Client: The target is the endoribonuclease HigB.

Target sequence: MIKNFRHKGIERFFKTGVTSGIQAKHAVKLRVQLTALNVAKKPSDMSAPSWKLHPLKGESLKGHWAISVNGNWRLTFKFEGEDVILVDYQDYH

Starting minibinder: MKYKYLTKEELEKILKEKKEKIKERIKKELNIKDPEELKKKVKEHIEFVKKLIDRNLKVLEELKKKDENKAEKFYRFFMEAFHALIQ

Predicted structure:
């Protein structure tokens, strides 16, 4: 299950449905992706074809994964056992 | 109106009934022209949704044992995602 977030706006969206801290046009897809992430037990559970699941590179990003939301926007996360931590929502240029 | 949790079988029946809508949506969104590629993508999507149903309903059953208010909120969030996946 998701245990914590790095992004306050996506945390608020997940917990309350309020979209003021995310891009509203992403709400439908983010709801699907967060629903899947909350019951995921391993990275391959996030491997839907259009999500382009991939590991993040860099020493500080070891164990972090990303999926595509829309355009340059990514949902990123890390597994700690079967829990998901450090959920983040970022625009990658 | 009394709120009812749909079963796995009921959700999978809805998913099957929406297969042609899902196929047309996938074809349009991914601009797929090859019928075999479309068939493969539709199958992958259906299997993904079936897995999502199974996992969410297992968590729901555990939540219902502990806190019905949390179970209802969890189910509502899942159902909105499910409806988006079958549109």
């Amino acid at each position: 299950m998701i245990k914590n977030f790095r992004h306050k706006g996506i945390e608020r969206f997940f917990k309350t449905g309020v979209t003021s801290g995310i891009q509203a046009k992403h709400a439908v897809k983010l709801r699907v992706q967060l629903t899947a992430l909350n019951v995921a037990k391993k990275p391959s559970d996030m491997s839907a074809p259009s999500w382009k699941l991939h590991p993040l590179k860099g020493e500080s990003l070891k164990g972090h994964w990303a999926i595509s939301v829309n355009g340059n926007w990514r949902l990123t996360f890390k597994f700690e056992g079967e829990d998901v931590i450090l959920v983040d929502y970022q625009d990658y240029h | 109106m009394k709120y009812k949790y749909l079963t796995k079988e009921e959700l999978e029946k809805i998913l099957k009934e929406k297969k042609e809508k899902i196929k047309e949506r996938i074809k349009k969104e991914l601009n797929i022209k090859d019928p075999e590629e479309l068939k493969k993508k539709v199958k992958e999507h259906i299997e993904f949704v079936k897995k999502l149903i199974d996992r969410n309903l297992k968590v729901l059953e555990e939540l219902k044992k502990k806190d019905e208010n949390k179970a209802e909120k969890f189910y509502r969030f899942f159902m909105e995602a499910f409806h988006a996946l079958i549109q």

Consultant: All structures and binding changes here are computational predictions, not experimental observations.

Client: True or false: compared with the starting design, our first reference, p.Val59Ser/p.Leu85Phe in the binder changes binding very little.

Consultant: False; predicted binding deteriorates sharply. Ser59, like the valine, only grazes target Val39. In helix 3, Phe85 keeps leucine's contact with target Val32 and adds target Trp51, but binder Leu52 loses target Thr35. The larger ring may disturb packing elsewhere, though the two changes cannot be separated.

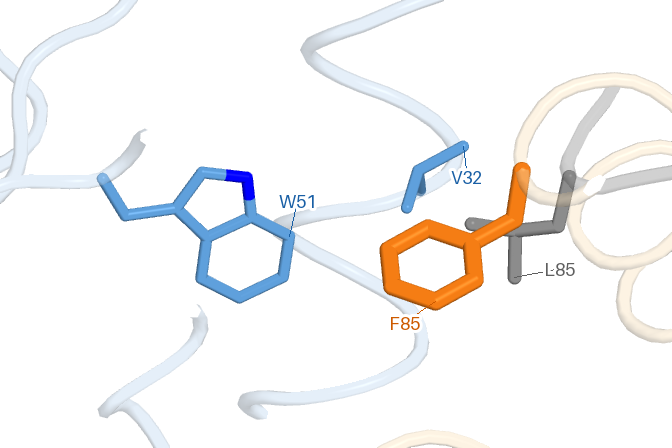
The p.Leu85Phe change beside target Val32 and Trp51, with the old side chain gray, the new one orange and target residues blue. Each close-up shows one of several predicted models, with close polar atoms joined by dashes; the text follows the consensus of the predictions, so the two can differ.

Client: Would p.Ala81Arg/p.Leu85Tyr be worth keeping?

Consultant: No, predicted binding declines steeply. In the reference, Ala81 nestles against target Arg31, Val32 and Thr35, and Leu85 shares that valine. The variant has no reliable placement. Arginine plausibly crowds the site while bringing a positive charge near target Arg31.

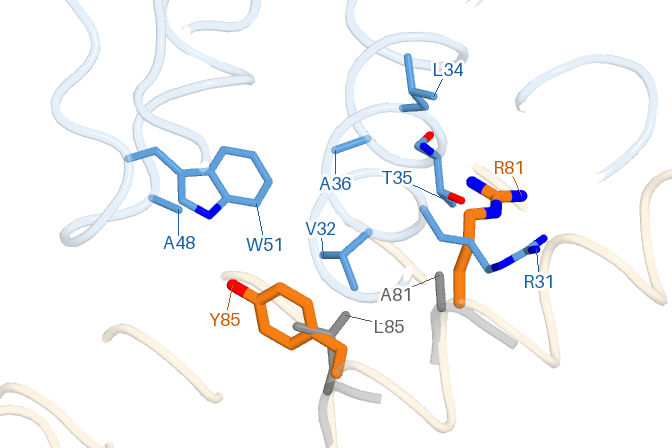
The p.Ala81Arg/p.Leu85Tyr variant overlaid on the reference pose, near target Arg31, Val32, Thr35 and Trp51.

Client: Does p.Arg55Asp/p.Ala81Ile impair binding?

Consultant: Yes, modelled binding is severely impaired, with no dependable complex. Arg55 in helix 2 originally lies against target Val39 and forms a salt bridge with target Asp45. Aspartate could turn that attraction into repulsion, and branched isoleucine may not fit alanine's space.

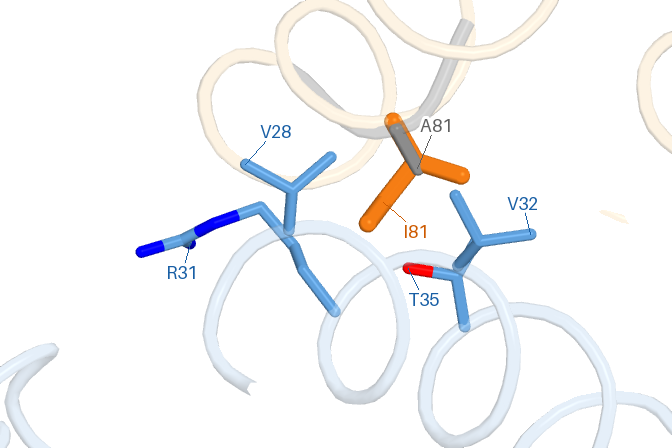
The p.Ala81Ile change overlaid on the reference pose, among target Val28, Arg31, Val32 and Thr35.

Client: Is binding enhanced by p.Phe48Leu/p.Phe78Leu/p.Ala84Leu?

Consultant: No, it is predicted to be greatly diminished. In the reference, Phe48 rests on target Ala48 and Trp51, Phe78 meets target Thr35, and Ala84 skims target Val28 and Val32. The variant's placement is uncertain, so lost aromatic surface and crowding at position 84 are only possible explanations.

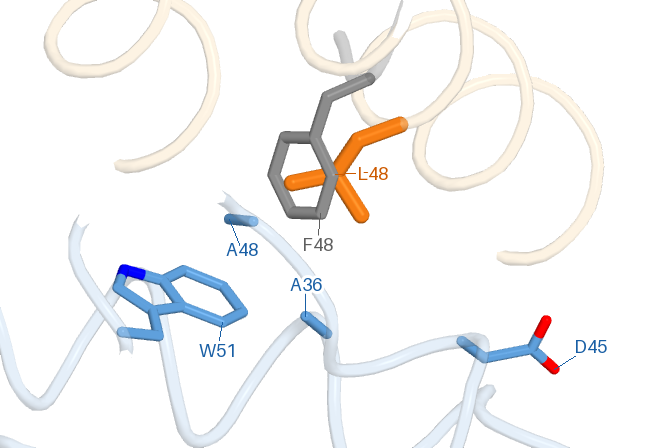
The p.Phe48Leu change with target Ala36, Asp45, Ala48 and Trp51.

Client: True or false: p.Glu44Trp/p.Asn56Gln/p.Phe74Trp makes little difference.

Consultant: False; computed binding deteriorates. Trp44 covers target Ser47, Ala48 and Pro49, where glutamate only brushed the proline. The other two positions leave target Val39: Gln56 hydrogen-bonds to the backbone of target Thr35, and Trp74 meets target Phe14 and Asn38. These gains may not repay the lost packing on that exposed hydrophobic valine.

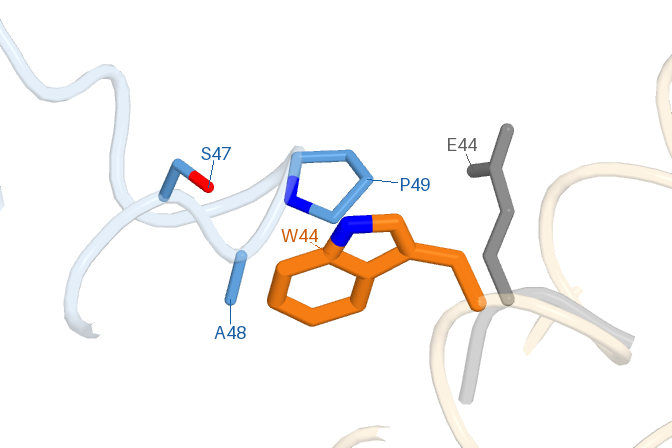
The p.Glu44Trp change beside target Ser47, Ala48 and Pro49.

Client: If p.Glu80Asp/p.Ala84Leu were adopted, would it be worth keeping?

Consultant: No, expected binding falls a long way. In helix 3, the shorter Asp80 still touches target Arg31 but loses the salt bridge. Leu84 presses on target Val28 and Val32, which alanine hardly reached, while binder Leu52 loses target Thr35 and binder Ala81 loses target Arg31. The added bulk may prop the binder away.

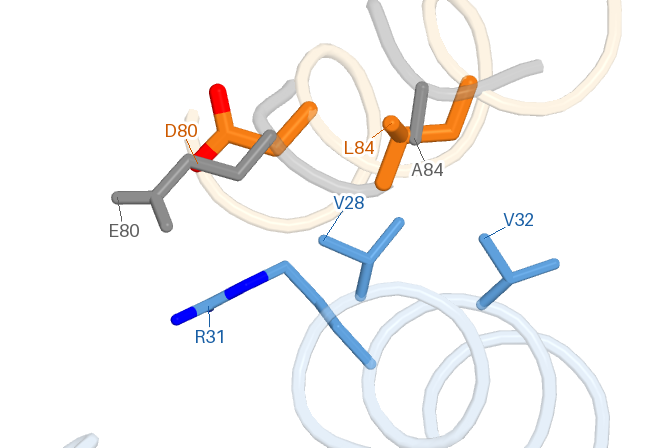
The p.Glu80Asp/p.Ala84Leu changes with target Val28, Arg31 and Val32.

Client: Does p.Arg55Trp/p.Phe78Gln/p.Glu80Thr impair binding?

Consultant: Yes, heavily, in the prediction. It removes the side chains that form salt bridges with target Asp45 and Arg31, along with the ring against target Thr35. No trustworthy arrangement emerges to show which loss matters.

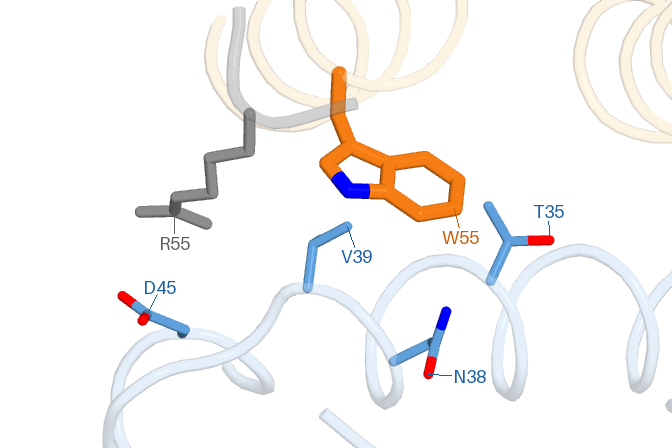
The p.Arg55Trp change near target Thr35, Asn38, Val39 and Asp45.

Client: Is binding enhanced by p.Leu52Thr/p.Arg55Lys/p.Glu80Tyr?

Consultant: No, predicted binding is much diminished, and the binder finds no convincing position. Threonine offers less hydrophobic surface than Leu52 does to target Thr35 and Ala36. Lysine keeps the charge facing target Asp45, but tyrosine cannot form a salt bridge with target Arg31. Any of the changes could contribute.

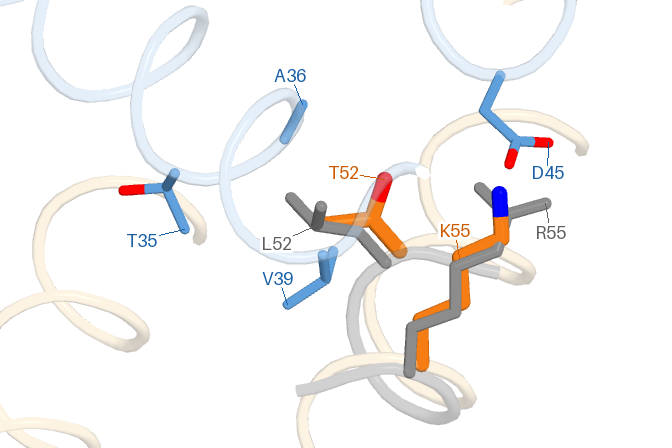
The p.Leu52Thr/p.Arg55Lys changes with target Thr35, Ala36, Val39 and Asp45.

Client: True or false: p.Arg55Glu/p.Phe77Glu changes binding very little.

Consultant: False; modelled binding deteriorates greatly. Phe77 in helix 3 originally lies against target Phe14, Arg31, Leu34 and Thr35. The new geometry is unresolved, but burying a charge there could be costly, as could placing Glu55 beside target Asp45.

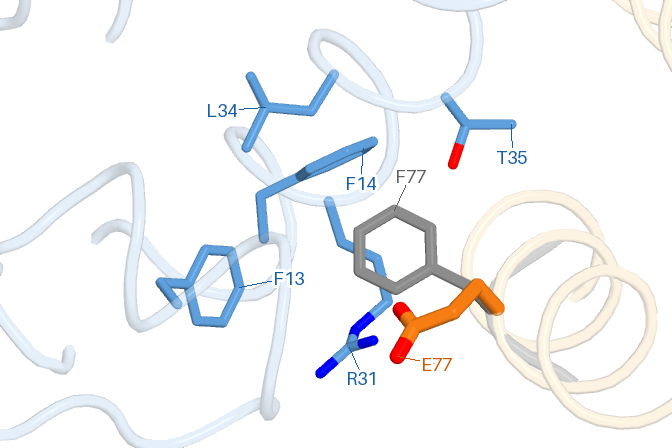
The p.Phe77Glu change overlaid on the reference pose, near target Phe14, Arg31, Leu34 and Thr35.

Client: Would p.Arg55Trp/p.Val59Arg/p.Glu80Asp be worth adopting?

Consultant: No, predicted binding drops sharply. Trp55 stays against target Val39 and Asp45 but cannot pair charges. Arg59 reaches target Met1 instead of grazing target Val39, and Asp80 this time keeps the salt bridge to target Arg31. Binder Leu52 and Phe77 lose target Thr35, and binder Asn56 loses target Val39, suggesting a looser fit along that target helix.

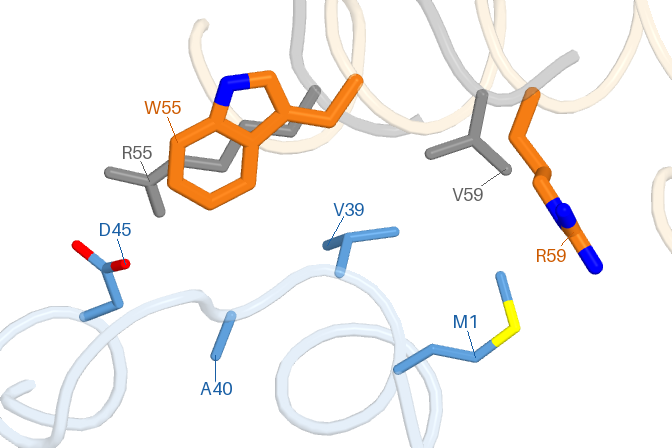
The p.Arg55Trp/p.Val59Arg changes with target Met1, Val39, Ala40 and Asp45.

Client: Does p.Glu44Phe/p.Ala81Gln impair binding?

Consultant: Yes, computed binding is impaired. Phe44 hardly reaches target Pro49, just like glutamate. Gln81 stays on target Val32 and Thr35 and hydrogen-bonds to the valine's backbone, but leaves target Arg31. Binder Leu52, Asn56 and Phe77 also shed contacts, so accommodating glutamine may cost more than its hydrogen bond returns.

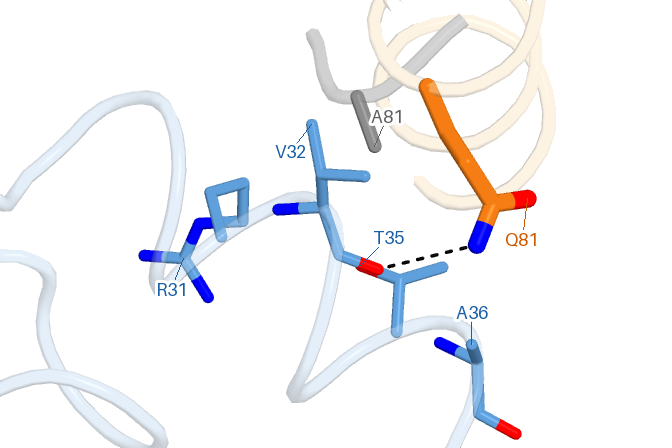
The p.Ala81Gln change among target Arg31, Val32, Thr35 and Ala36.

Client: Is binding enhanced by p.Leu52Phe/p.Phe78Asn?

Consultant: Yes, predicted binding is enhanced, and this variant becomes the reference. Phe52 keeps leucine's contacts with target Thr35 and Ala36 and extends to target Val39, while Asn78 retreats to a light touch on the threonine. Helix 2 gains elsewhere too: binder His45 meets target Pro49, binder Phe48 meets target Met46, and binder Arg55 hydrogen-bonds to the backbone of target Asp45. In helix 3, binder Phe77 and Glu80 lose packing. A larger ring paired with a smaller neighbour may seat helix 2 better, though neither change is tested alone.

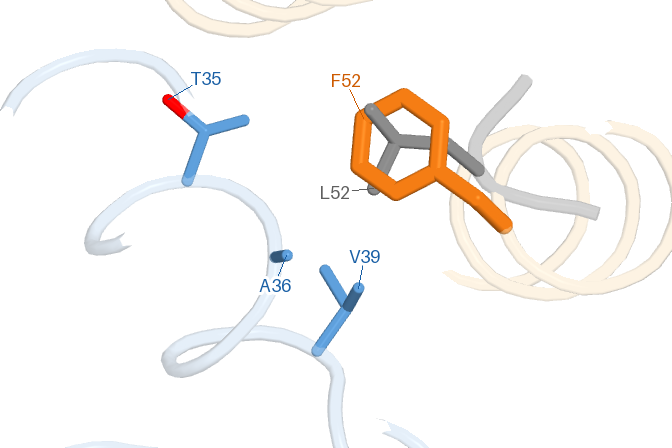
The p.Leu52Phe change beside target Thr35, Ala36 and Val39.

Client: True or false: against this reference, p.Glu44Arg/p.Leu85Phe changes binding very little.

Consultant: False; expected binding deteriorates. Arg44 keeps target Pro49 and adds a hydrogen bond to the backbone of target Ser47. Phe85 keeps target Val32 and again adds target Trp51. These apparent gains do not explain the decline.

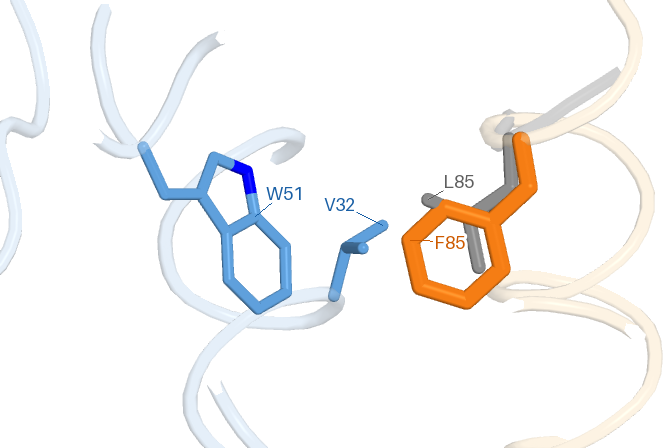
The p.Leu85Phe change with target Val32 and Trp51.

Client: Would p.Glu29Tyr/p.Glu44Arg be worth keeping?

Consultant: No, modelled binding declines. Position 29 in helix 1 still touches target Ser50, and position 44 still touches target Pro49. Removing negative charges might matter, but the contacts offer no explanation.

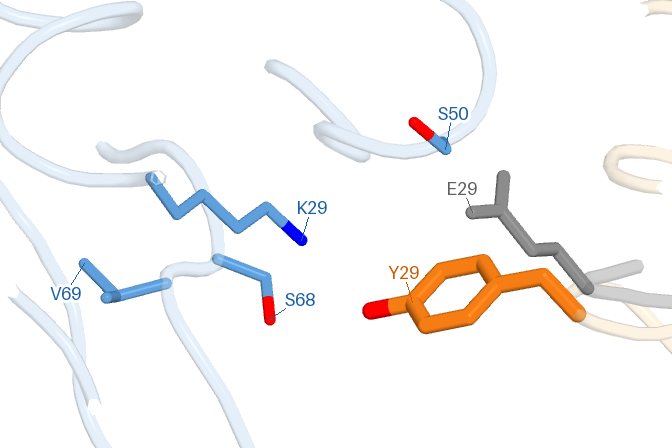
The p.Glu29Tyr change near target Lys29, Ser50, Ser68 and Val69.

Client: Does p.Asn56Met/p.Ala84Gly impair binding?

Consultant: No, it greatly improves predicted binding, and both changes join the reference. Met56 has no lasting target contact, whereas asparagine lay on target Val39; Gly84, like alanine, just skims target Val32. Elsewhere, binder Phe48 gains target Asp45 and Ser47, and binder Arg55 hydrogen-bonds to the backbone of target Val39, although binder Phe52 loses target Thr35. The benefit seems indirect, perhaps from how the helices settle.

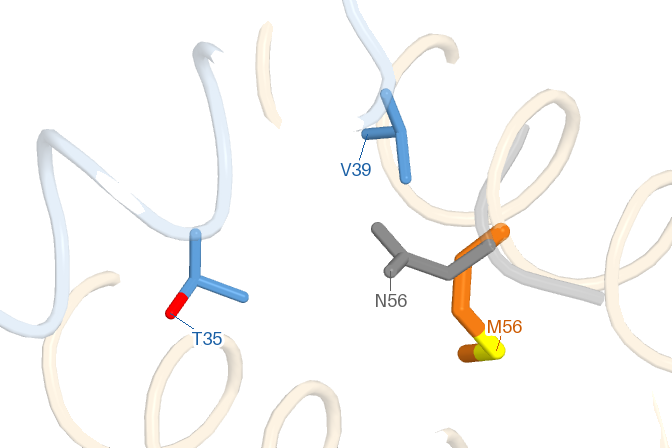
The p.Asn56Met change with target Thr35 and Val39.

Client: Is binding enhanced by p.Arg55Leu/p.Glu72Phe/p.Phe77Ile?

Consultant: Yes, computed binding is enhanced, making this the reference. Leu55 gives up arginine's salt bridge and backbone hydrogen bonds, yet stays against target Val39 and Asp45 and adds target Lys41. Position 72 remains out of steady contact, and position 77 only brushes target Thr35 before and after. Binder Phe52 regains that threonine, and binder Glu44 settles on target Pro49. In this setting, hydrophobic packing can apparently replace the charge pair, though leucine's own contribution is not isolated.

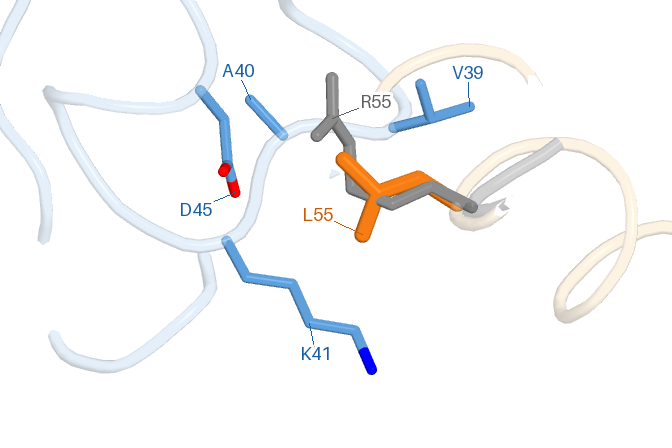
The p.Arg55Leu change beside target Val39, Ala40, Lys41 and Asp45.

Client: True or false: p.Glu29Asn/p.Leu55Val leaves binding much the same.

Consultant: False; predicted binding deteriorates drastically. Asn29 loses glutamate's hydrogen bond to target Ser50, and the binder docks differently, with Val55 on target Val28 and Val32. Valine, shorter and less suited to helices, may be unable to hold leucine's site, though the lost hydrogen bond could also contribute.

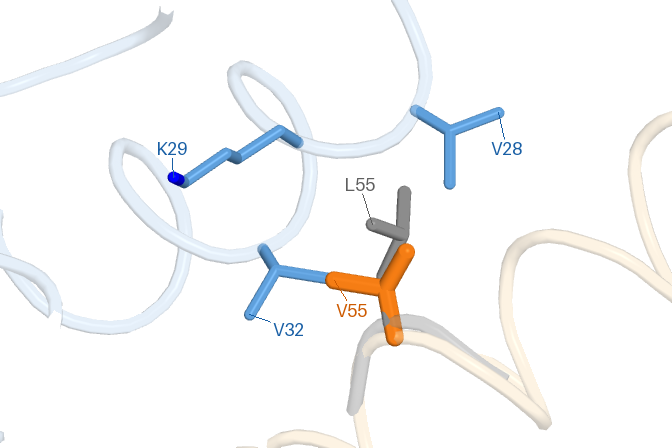
The p.Leu55Val change near target Val28, Lys29 and Val32, with the reference binder overlaid on the new pose.

Client: If p.Leu30Tyr/p.Phe48Trp were adopted, would it be worth keeping?

Consultant: No, expected binding falls steeply, with no credible docking. In the reference, Leu30 in helix 1 rests on target Pro49, and Phe48 fits among target Asp45, Met46, Ala48 and Trp51. The larger replacements may overfill these sites.

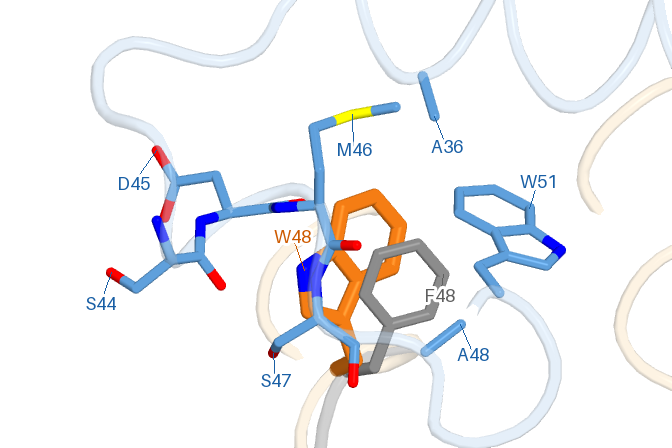
The p.Phe48Trp change overlaid on the reference pose, among target Asp45, Met46, Ala48 and Trp51.

Client: Which design comes out best overall?

Consultant: The one carrying p.Leu52Phe/p.Arg55Leu/p.Asn56Met/p.Glu72Phe/p.Phe77Ile/p.Phe78Asn/p.Ala84Gly. It is predicted to bind far better than the start, with a confidently modelled interface.

Final sequence: MKYKYLTKEELEKILKEKKEKIKERIKKELNIKDPEELKKKVKEHIEFVKKFIDLMLKVLEELKKKDENKAFKFYRINMEAFHGLIQ

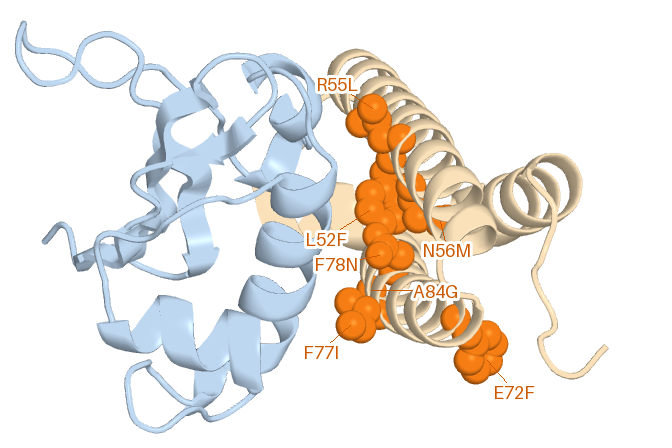
The final complex, with the target pale blue, the binder pale orange and side chains that differ from the start as orange spheres.

Client: What does this target want from a binder?

Consultant: The predictions favor a hydrophobic face on binder helix 2: phenylalanine at 48 against target Met46, Ala48 and Trp51, phenylalanine at 52 across target Thr35, Ala36 and Val39, and leucine at 55 against target Val39, Lys41 and Asp45. Helix 3 supports it with Phe74 on target Val39, Asn78 and a small Ala81 on target Thr35, and Leu85 on target Val32 and Trp51. At the edge, binder Leu30, Glu44 and His45 surround target Pro49, and binder Glu29 hydrogen-bonds to target Ser50. Methionine at 56 and glycine at 84 are favored together, despite little direct contact.

They disfavor variants with larger residues at binder positions 81, 84 or 85, replacements for Phe48, Glu29 or Glu44, or an acid, lysine, tryptophan or valine at 55. Since the changes come in combinations, each preference is an inference. Overall, the predictions favor side chains sized to their sites, and an extra contact or hydrogen bond does not by itself make a better design.